The starting design is a nanobody that lies across the strands, loops and helices of its target, an HTH arsR-type domain-containing protein from Pseudomonadota. All structures and binding effects described here are computed, and none has been measured.

Target sequence: MKSSHPPPPVELDIDAMRENADQAASLLKVLANGQRLRILCLLLGGERSVSDLHASMTLSQSALSQHLARLRQDGLVTTRREAQTIYYALTPGPALQVIEALHGIYCAPATGDDCSAIG

Starting nanobody: EVQLLESGGGEVQPGGSLRLSCAASGFTISDKPMSWYRQAPGKQREWVSTILTDGRTLYAESVKGRFTISRDNAKNTLYLQMSSLRAEDTAVYYCATVYSPSRGGRGPAKMYWGQGTLVTVKP

The two are predicted to dock like this:
Amino acid sequence: MKSSHPPPPVELDIDAMRENADQAASLLKVLANGQRLRILCLLLGGERSVSDLHASMTLSQSALSQHLARLRQDGLVTTRREAQTIYYALTPGPALQVIEALHGIYCAPATGDDCSAIG
Amino acid sequence: EVQLLESGGGEVQPGGSLRLSCAASGFTISDKPMSWYRQAPGKQREWVSTILTDGRTLYAESVKGRFTISRDNAKNTLYLQMSSLRAEDTAVYYCATVYSPSRGGRGPAKMYWGQGTLVTVKP
Repeated sequence: MKSSHPPPPVELDIDAMRENADQAASLLKVLANGQRLRILCLLLGGERSVSDLHASMTLSQSALSQHLARLRQDGLVTTRREAQTIYYALTPGPALQVIEALHGIYCAPATGDDCSAIG
Repeated sequence: EVQLLESGGGEVQPGGSLRLSCAASGFTISDKPMSWYRQAPGKQREWVSTILTDGRTLYAESVKGRFTISRDNAKNTLYLQMSSLRAEDTAVYYCATVYSPSRGGRGPAKMYWGQGTLVTVKP
């Protein structure tokens, strides 16, 4: 059904618009890094260990650790431990929707590439 | 197989409270971050809240201070305690998680949703 209704007669709540924009901007600041985007895109393909992530990226272990810590701190990824191995996985939330949109734009689904090479 | 079943929705007056439940099966709820989303008629589904595996909670700005996400690991159940409800909170509420279907989490990550439970805040 095509809606012909005007938007609800919402009085512009300037403070609420600022708060929503600030929250969105904070998310975008975390995502505004090619290496972090590559990590997140790799995780669209499933959980990965730190060594799997490192093997798929061209950066030092210390740099990878810093990016993972930032993603954990902001709640974009989560960990689970299985024996001596720590696995990273995506967290549901607004970041996932943005990452999926970027994946759809920059990665060709027909090639079978999971966009692991964004970085 | 992952299944999520929401319940606890209903009609409530402005300023009122409801507690939503999401019974999970096919996985252990404490092993994955869990989220609530909502969808008002004619609008896109929007994120509401997430509880991380370490217990930290995250909230959309529109619900901060009014909604509390929690879980009961013994019952494998996620909750959303809603208070100070407003007309704009009227929506179908869904619980959700990201799950990779193959063992070891190697298959593509997918968002899994429940069927939803309707919350109506009377005008």

Residues are numbered sequentially along each chain, not by an antibody scheme. The binder's Pro33, Ser35, Thr50, Val98 and Met111 gather around target Pro92, while its framework residues Tyr37 and Trp47 meet target Gly93. CDR2 reaches target Arg72, Gln73 and Thr78, and CDR3 forms backbone hydrogen bonds with target Leu44 and Glu47. Each variant is built on and compared with the best design so far, called the template.

What does P33A do in CDR1, where the proline rests against target Thr78, Thr91 and Pro92?

Predicted affinity increases greatly, and this variant becomes the template. Alanine keeps those contacts. Binder Leu52 leaves target Gly75, but binder Thr53 gains packing against target Thr78 and hydrogen bonds with Thr78 and Thr79. Removing the rigid ring probably lets CDR2 settle against that strand.

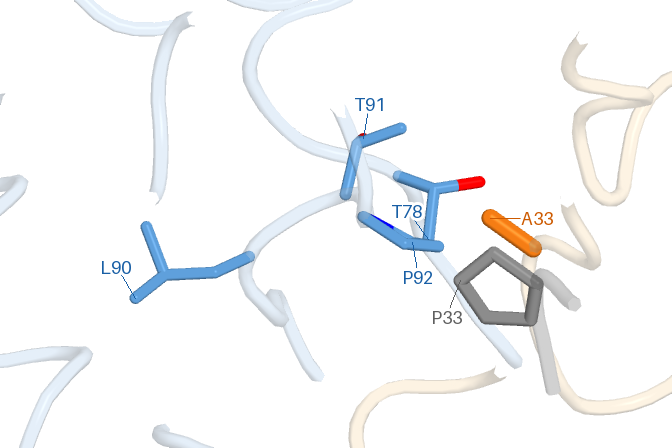
P33A is shown with the old side chain in gray, the new one in orange, and target Thr78, Leu90, Thr91 and Pro92 in blue. Dashes in these pictures mark polar contacts in a single prediction; some don't hold up in repeat predictions, and the text doesn't count them.

How does M34E+S100G fare, given that binder Met34 has no stable target contact and Ser100 only grazes target Gly46 and Glu47?

The pair is strongly disfavored by the calculation, and no reliable complex emerges. Position 34 usually faces a nanobody's core, where a charge could disturb the fold, and glycine may loosen CDR3. Neither edit can be blamed individually.

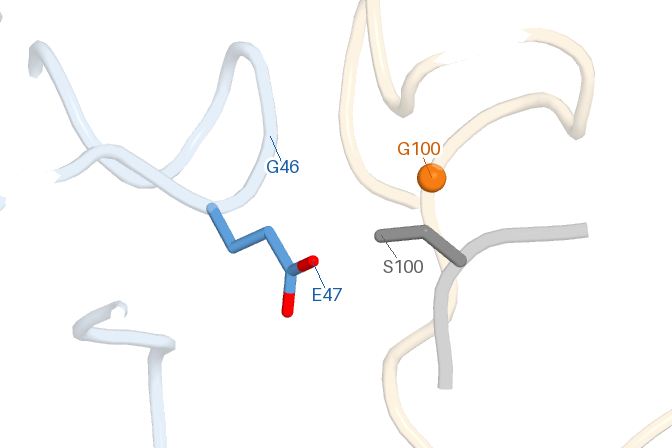
S100G is shown beside target Gly46 and Glu47.

Binder Arg56 hydrogen-bonds to the backbone of target Arg72 and Gln73, so what follows from R56Q?

Predicted binding is essentially unchanged, and the template stays. Glutamine only brushes those residues and target Gly75, suggesting that the arginine's bonds bring little net benefit.

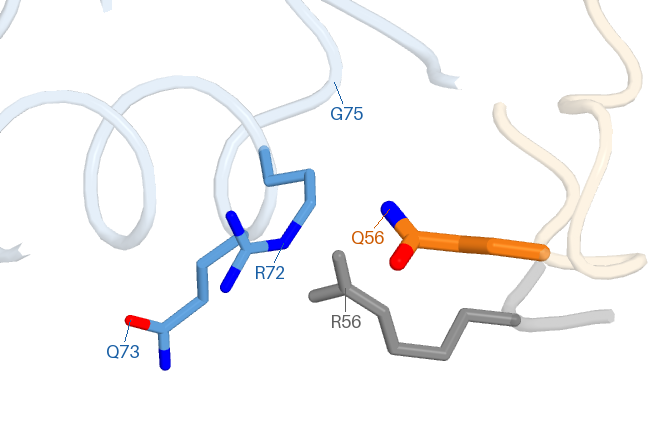
R56Q appears with target Arg72, Gln73 and Gly75.

What if D31R reverses the charge of the CDR1 aspartate lying against target Arg80?

This variant is predicted to bind worse. The new arginine puts a positive charge near Arg80, so repulsion is the likely cost.

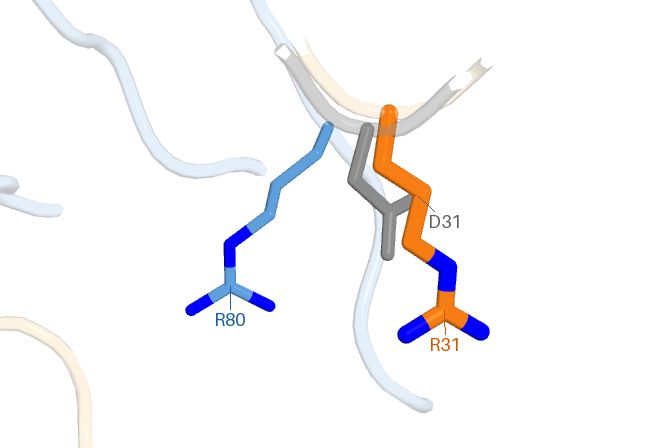
D31R is drawn next to target Arg80.

What comes of A109N in CDR3, where alanine touches target Leu44 and pairs with its backbone?

Predicted affinity decreases. Asparagine keeps the backbone pairing, bonds to the backbone of target Leu43 and touches Gly46, but no longer packs against Leu44. Binder Ala33 also loses target Thr78. A polar bond seems a poor substitute for nonpolar contact here.

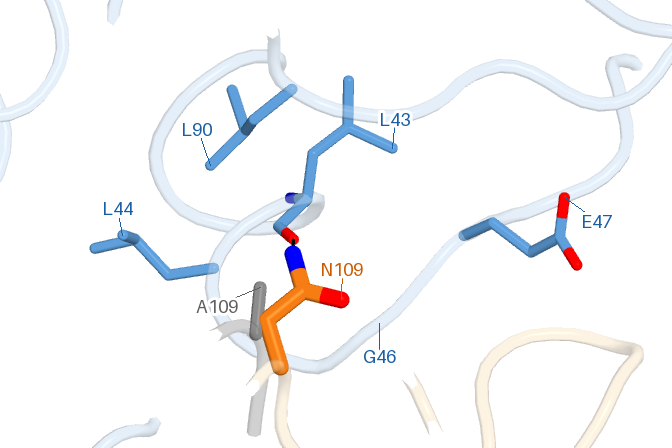
A109N is shown among target Leu43, Leu44, Gly46, Glu47 and Leu90.

What about G105N+M111W, when binder Gly105 pairs with the backbone of target Glu47, and Met111 leans on target Pro92 and Leu96?

Predicted binding stays about level, and neither edit is kept. Tryptophan retains the methionine's partners, reaches target Gln97 and hydrogen-bonds to target Glu100, while asparagine loses the Glu47 bond. Gains and losses may cancel.

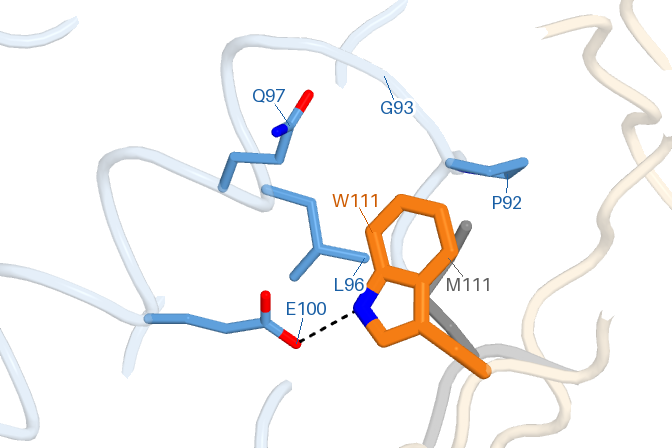
M111W appears with target Pro92, Gly93, Leu96, Gln97 and Glu100.

How does A33W play out where the binder's alanine meets target Thr78, Thr91 and Pro92?

It is expected to hurt badly, and the nanobody can no longer be placed with confidence. Since alanine also outperforms proline, this spot probably has room only for a small side chain.

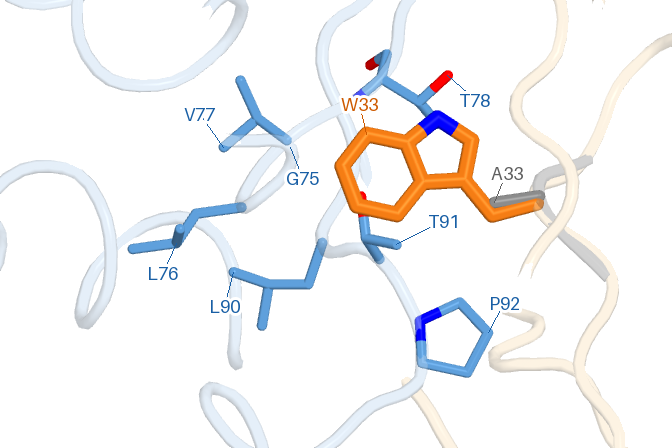
A33W is laid onto the earlier design's pose, near target Thr78, Thr91 and Pro92.

And S35R, which replaces a binder serine sitting against target Pro92?

Predicted binding is sharply reduced, with no dependable binding arrangement. A long, charged side chain probably cannot fit this close to the center of the interface.

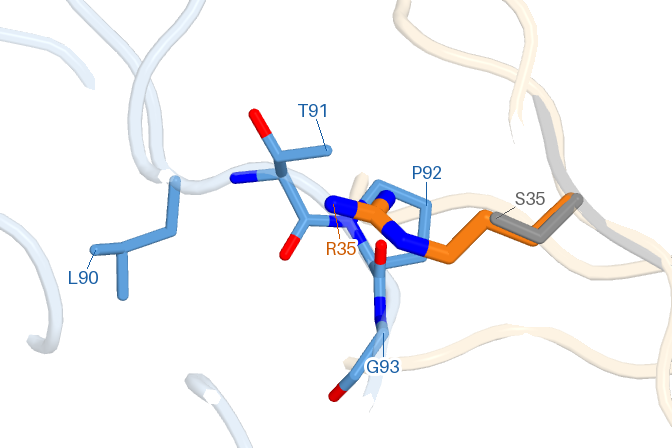
S35R is overlaid on the earlier design's pose, with target Leu90, Thr91, Pro92 and Gly93.

What happens when R56H puts a ring in place of the arginine bonded to the backbone of target Arg72 and Gln73?

The calculation shows no real preference, so arginine stays. Histidine merely skims Gln73, and small contacts come and go elsewhere. Position 56 again looks tolerant.

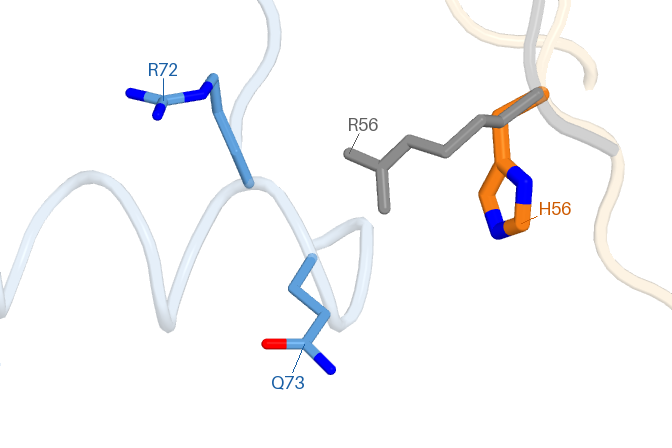
R56H is shown beside target Arg72 and Gln73.

Binder Thr97 makes only glancing contact with target Pro92, so how does T97Q compare?

It is disfavored by the calculation. Glutamine touches Pro92 just as lightly, while binder Ser35 and Glu61 actually gain interactions. The contacts do not explain this result.

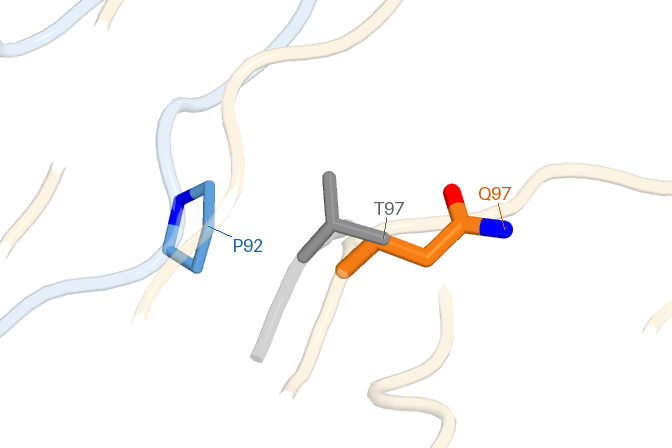
T97Q is drawn with target Pro92.

What is the effect of T53I, where the CDR2 threonine nestles against target Thr78 and hydrogen-bonds to it and to the backbone of Thr79?

Predicted affinity decreases steeply. Isoleucine still touches Thr78, but the hydrogen bonds are gone. Both side chains branch close to the backbone, which points to the threonine's hydroxyl as the important feature.

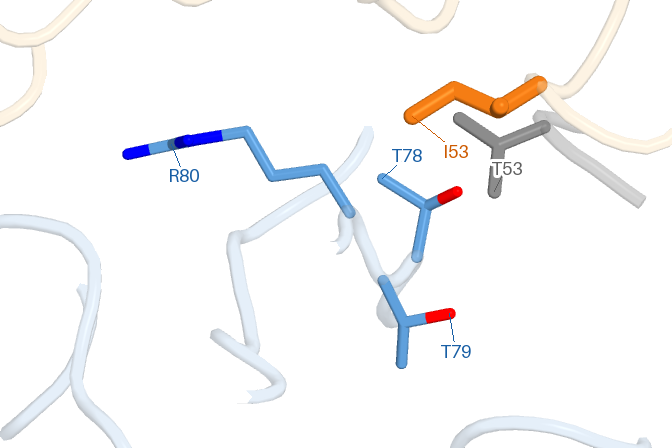
T53I appears alongside target Thr78, Thr79 and Arg80.

How does A109I do, enlarging the alanine that contacts target Leu44 and bonds to its backbone?

Predicted binding is improved, and the edit joins P33A in the template. Isoleucine preserves both interactions and extends to target Leu90. Unlike asparagine, it offers these leucines a larger hydrophobic surface, a likely source of the gain. A close approach between the positive charges of binder Lys32 and target Arg80 also disappears.

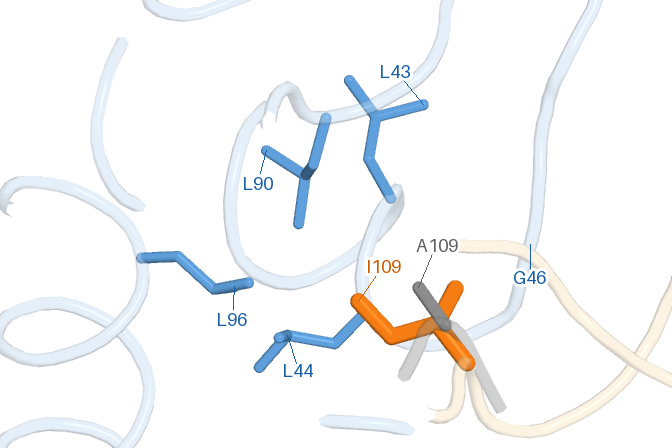
A109I is shown among target Leu43, Leu44, Gly46, Leu90 and Leu96.

What does T53L make of the threonine's hydrogen-bonded site on target Thr78 and Thr79?

The variant is predicted to bind worse. Leucine lies against target Thr78 and Arg80 but, like isoleucine, forms none of the hydrogen bonds. Packing alone apparently cannot replace them.

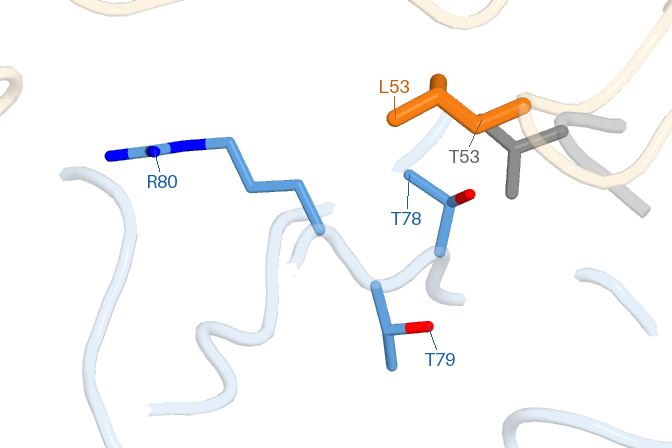
T53L is drawn with target Thr78, Thr79 and Arg80.

Where does V98L+I109V lead, with binder Val98 touching target Pro92, and Ile109 touching target Leu44 and Leu90?

Predicted affinity hardly moves, and the template is retained. Binder Leu98 adds target Leu90, Thr91 and Leu96, while Val109 lets go of Leu90. One side chain's growth may offset the other's shrinkage.

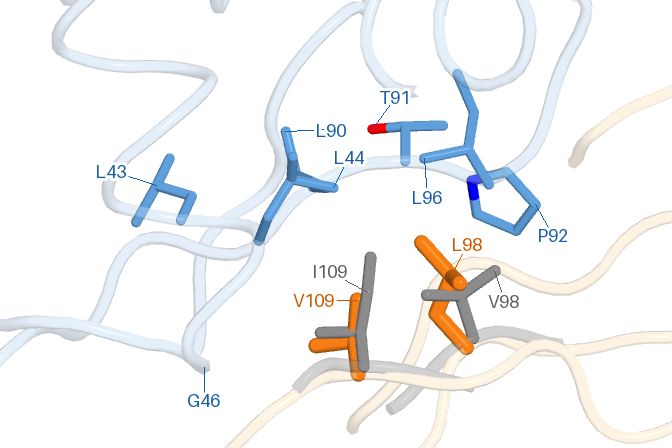
V98L+I109V appears with target Leu44, Leu90, Thr91, Pro92 and Leu96.

What does R106Y do to a CDR3 position that forms a salt bridge with target Asp52?

Predicted binding is about the same, and the edit is not carried forward. Tyrosine hydrogen-bonds to Asp52, so a neutral donor seems able to stand in for the charge.

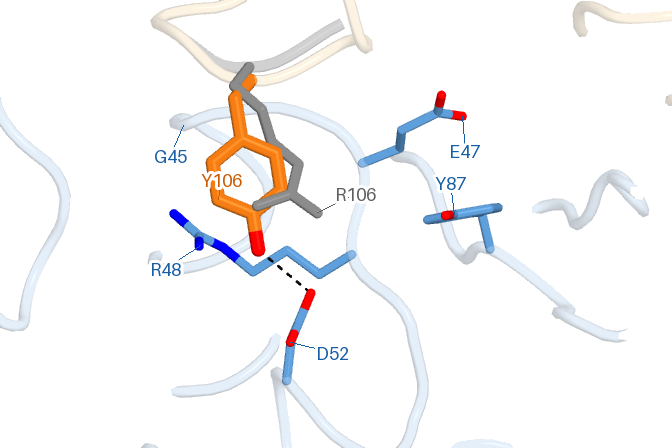
R106Y is shown near target Glu47, Arg48, Asp52 and Tyr87.

And R106P, at that same partner of target Asp52?

This edit is expected to hurt. Proline finds no lasting contact, and neighboring binder Gly107 loses its backbone bonds to target Gly45 and Gly46. The ring probably reshapes the loop as well as removing the donor.

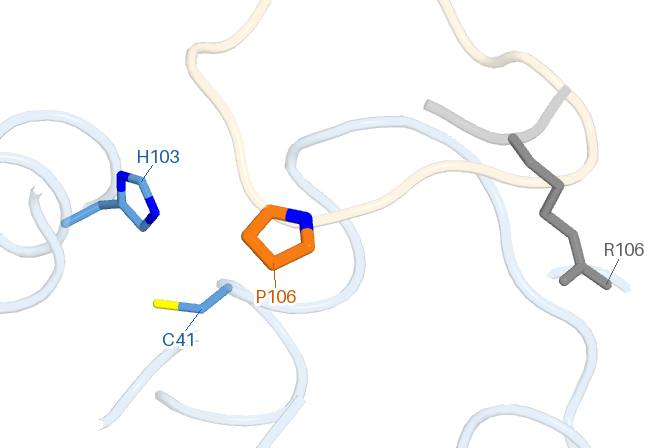
R106P is shown with the old binder laid onto the new pose, alongside target Cys41 and His103.

What results from L52Y in CDR2, where leucine presses against target Thr91?

The variant is predicted to bind far worse, and its position on the target is uncertain. The larger aromatic side chain may crowd a closely fitted surface.

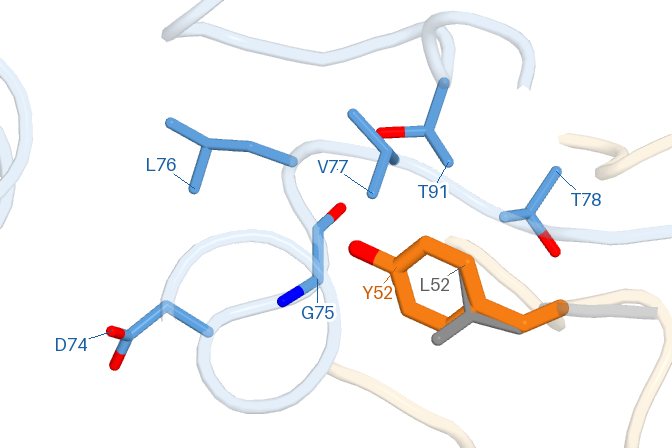
L52Y is laid onto the earlier design's pose, near target Gly75, Thr78 and Thr91.

How does I29F+R56Q turn out, when binder Ile29 has no persistent target contact and Arg56 bonds to the backbone of target Arg72 and Gln73?

It is favored by the calculation and becomes the template. Phe29 makes no steady contact either, and Gln56 bonds only to Gln73. Binder Leu52, Leu58 and Val98 gain packing with target Thr78, Gly75 and Thr91, respectively. R56Q alone is neutral on an earlier template, so Phe29 may help by shaping CDR1 from within, but no variant isolates it.

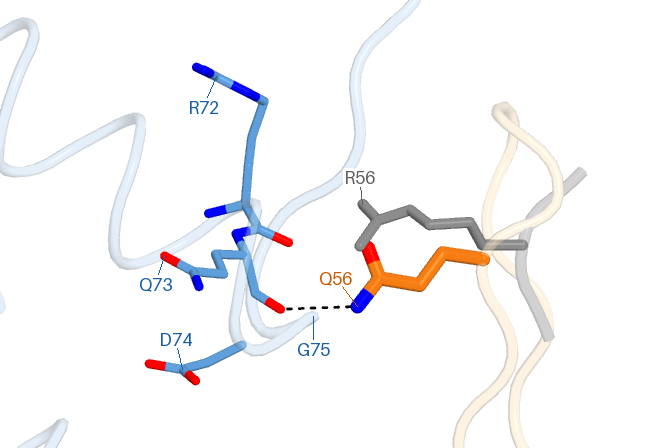
R56Q is drawn with target Arg72, Gln73, Asp74 and Gly75.

The best design overall carries I29F+P33A+R56Q+A109I and is predicted to bind far better than the start, with a confidently modelled interface.

Final nanobody: EVQLLESGGGEVQPGGSLRLSCAASGFTFSDKAMSWYRQAPGKQREWVSTILTDGQTLYAESVKGRFTISRDNAKNTLYLQMSSLRAEDTAVYYCATVYSPSRGGRGPIKMYWGQGTLVTVKP

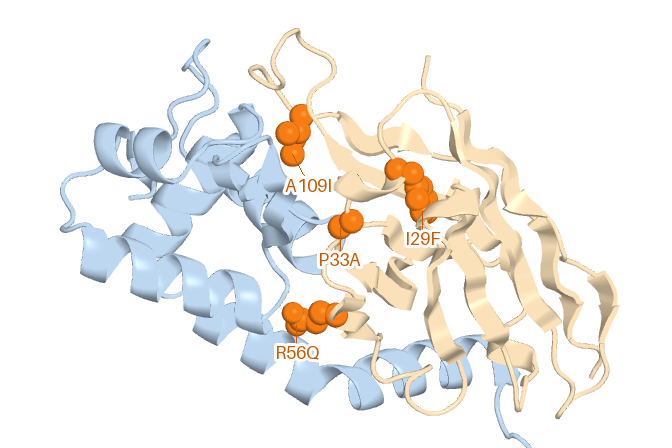
The whole final complex shows the target in pale blue, the binder in pale orange, and side chains that differ from the start as orange spheres.

What, then, does this target want from a binder?

The predictions favor a close fit around target Thr91 and Pro92, with small residues at binder positions 33 and 35, leucine at 52, and nonpolar packing from 98 and 111. They favor threonine at binder position 53 for its hydrogen bonds to target Thr78 and Thr79. In CDR3, they favor a hydrophobic side chain such as isoleucine at 109 against target Leu44 and Leu90, a hydrogen-bond donor at 106 for target Asp52, and a backbone able to pair with the target from Leu44 to Glu47. Binder position 56 accepts several polar residues, and phenylalanine at 29 is favored together with glutamine there.

On the binder, the predictions argue against bulky replacements at 33, 35 and 52, nonpolar ones at 53, a positive charge at 31, glutamine at 97, proline at 106, asparagine at 109, and the M34E+S100G pair.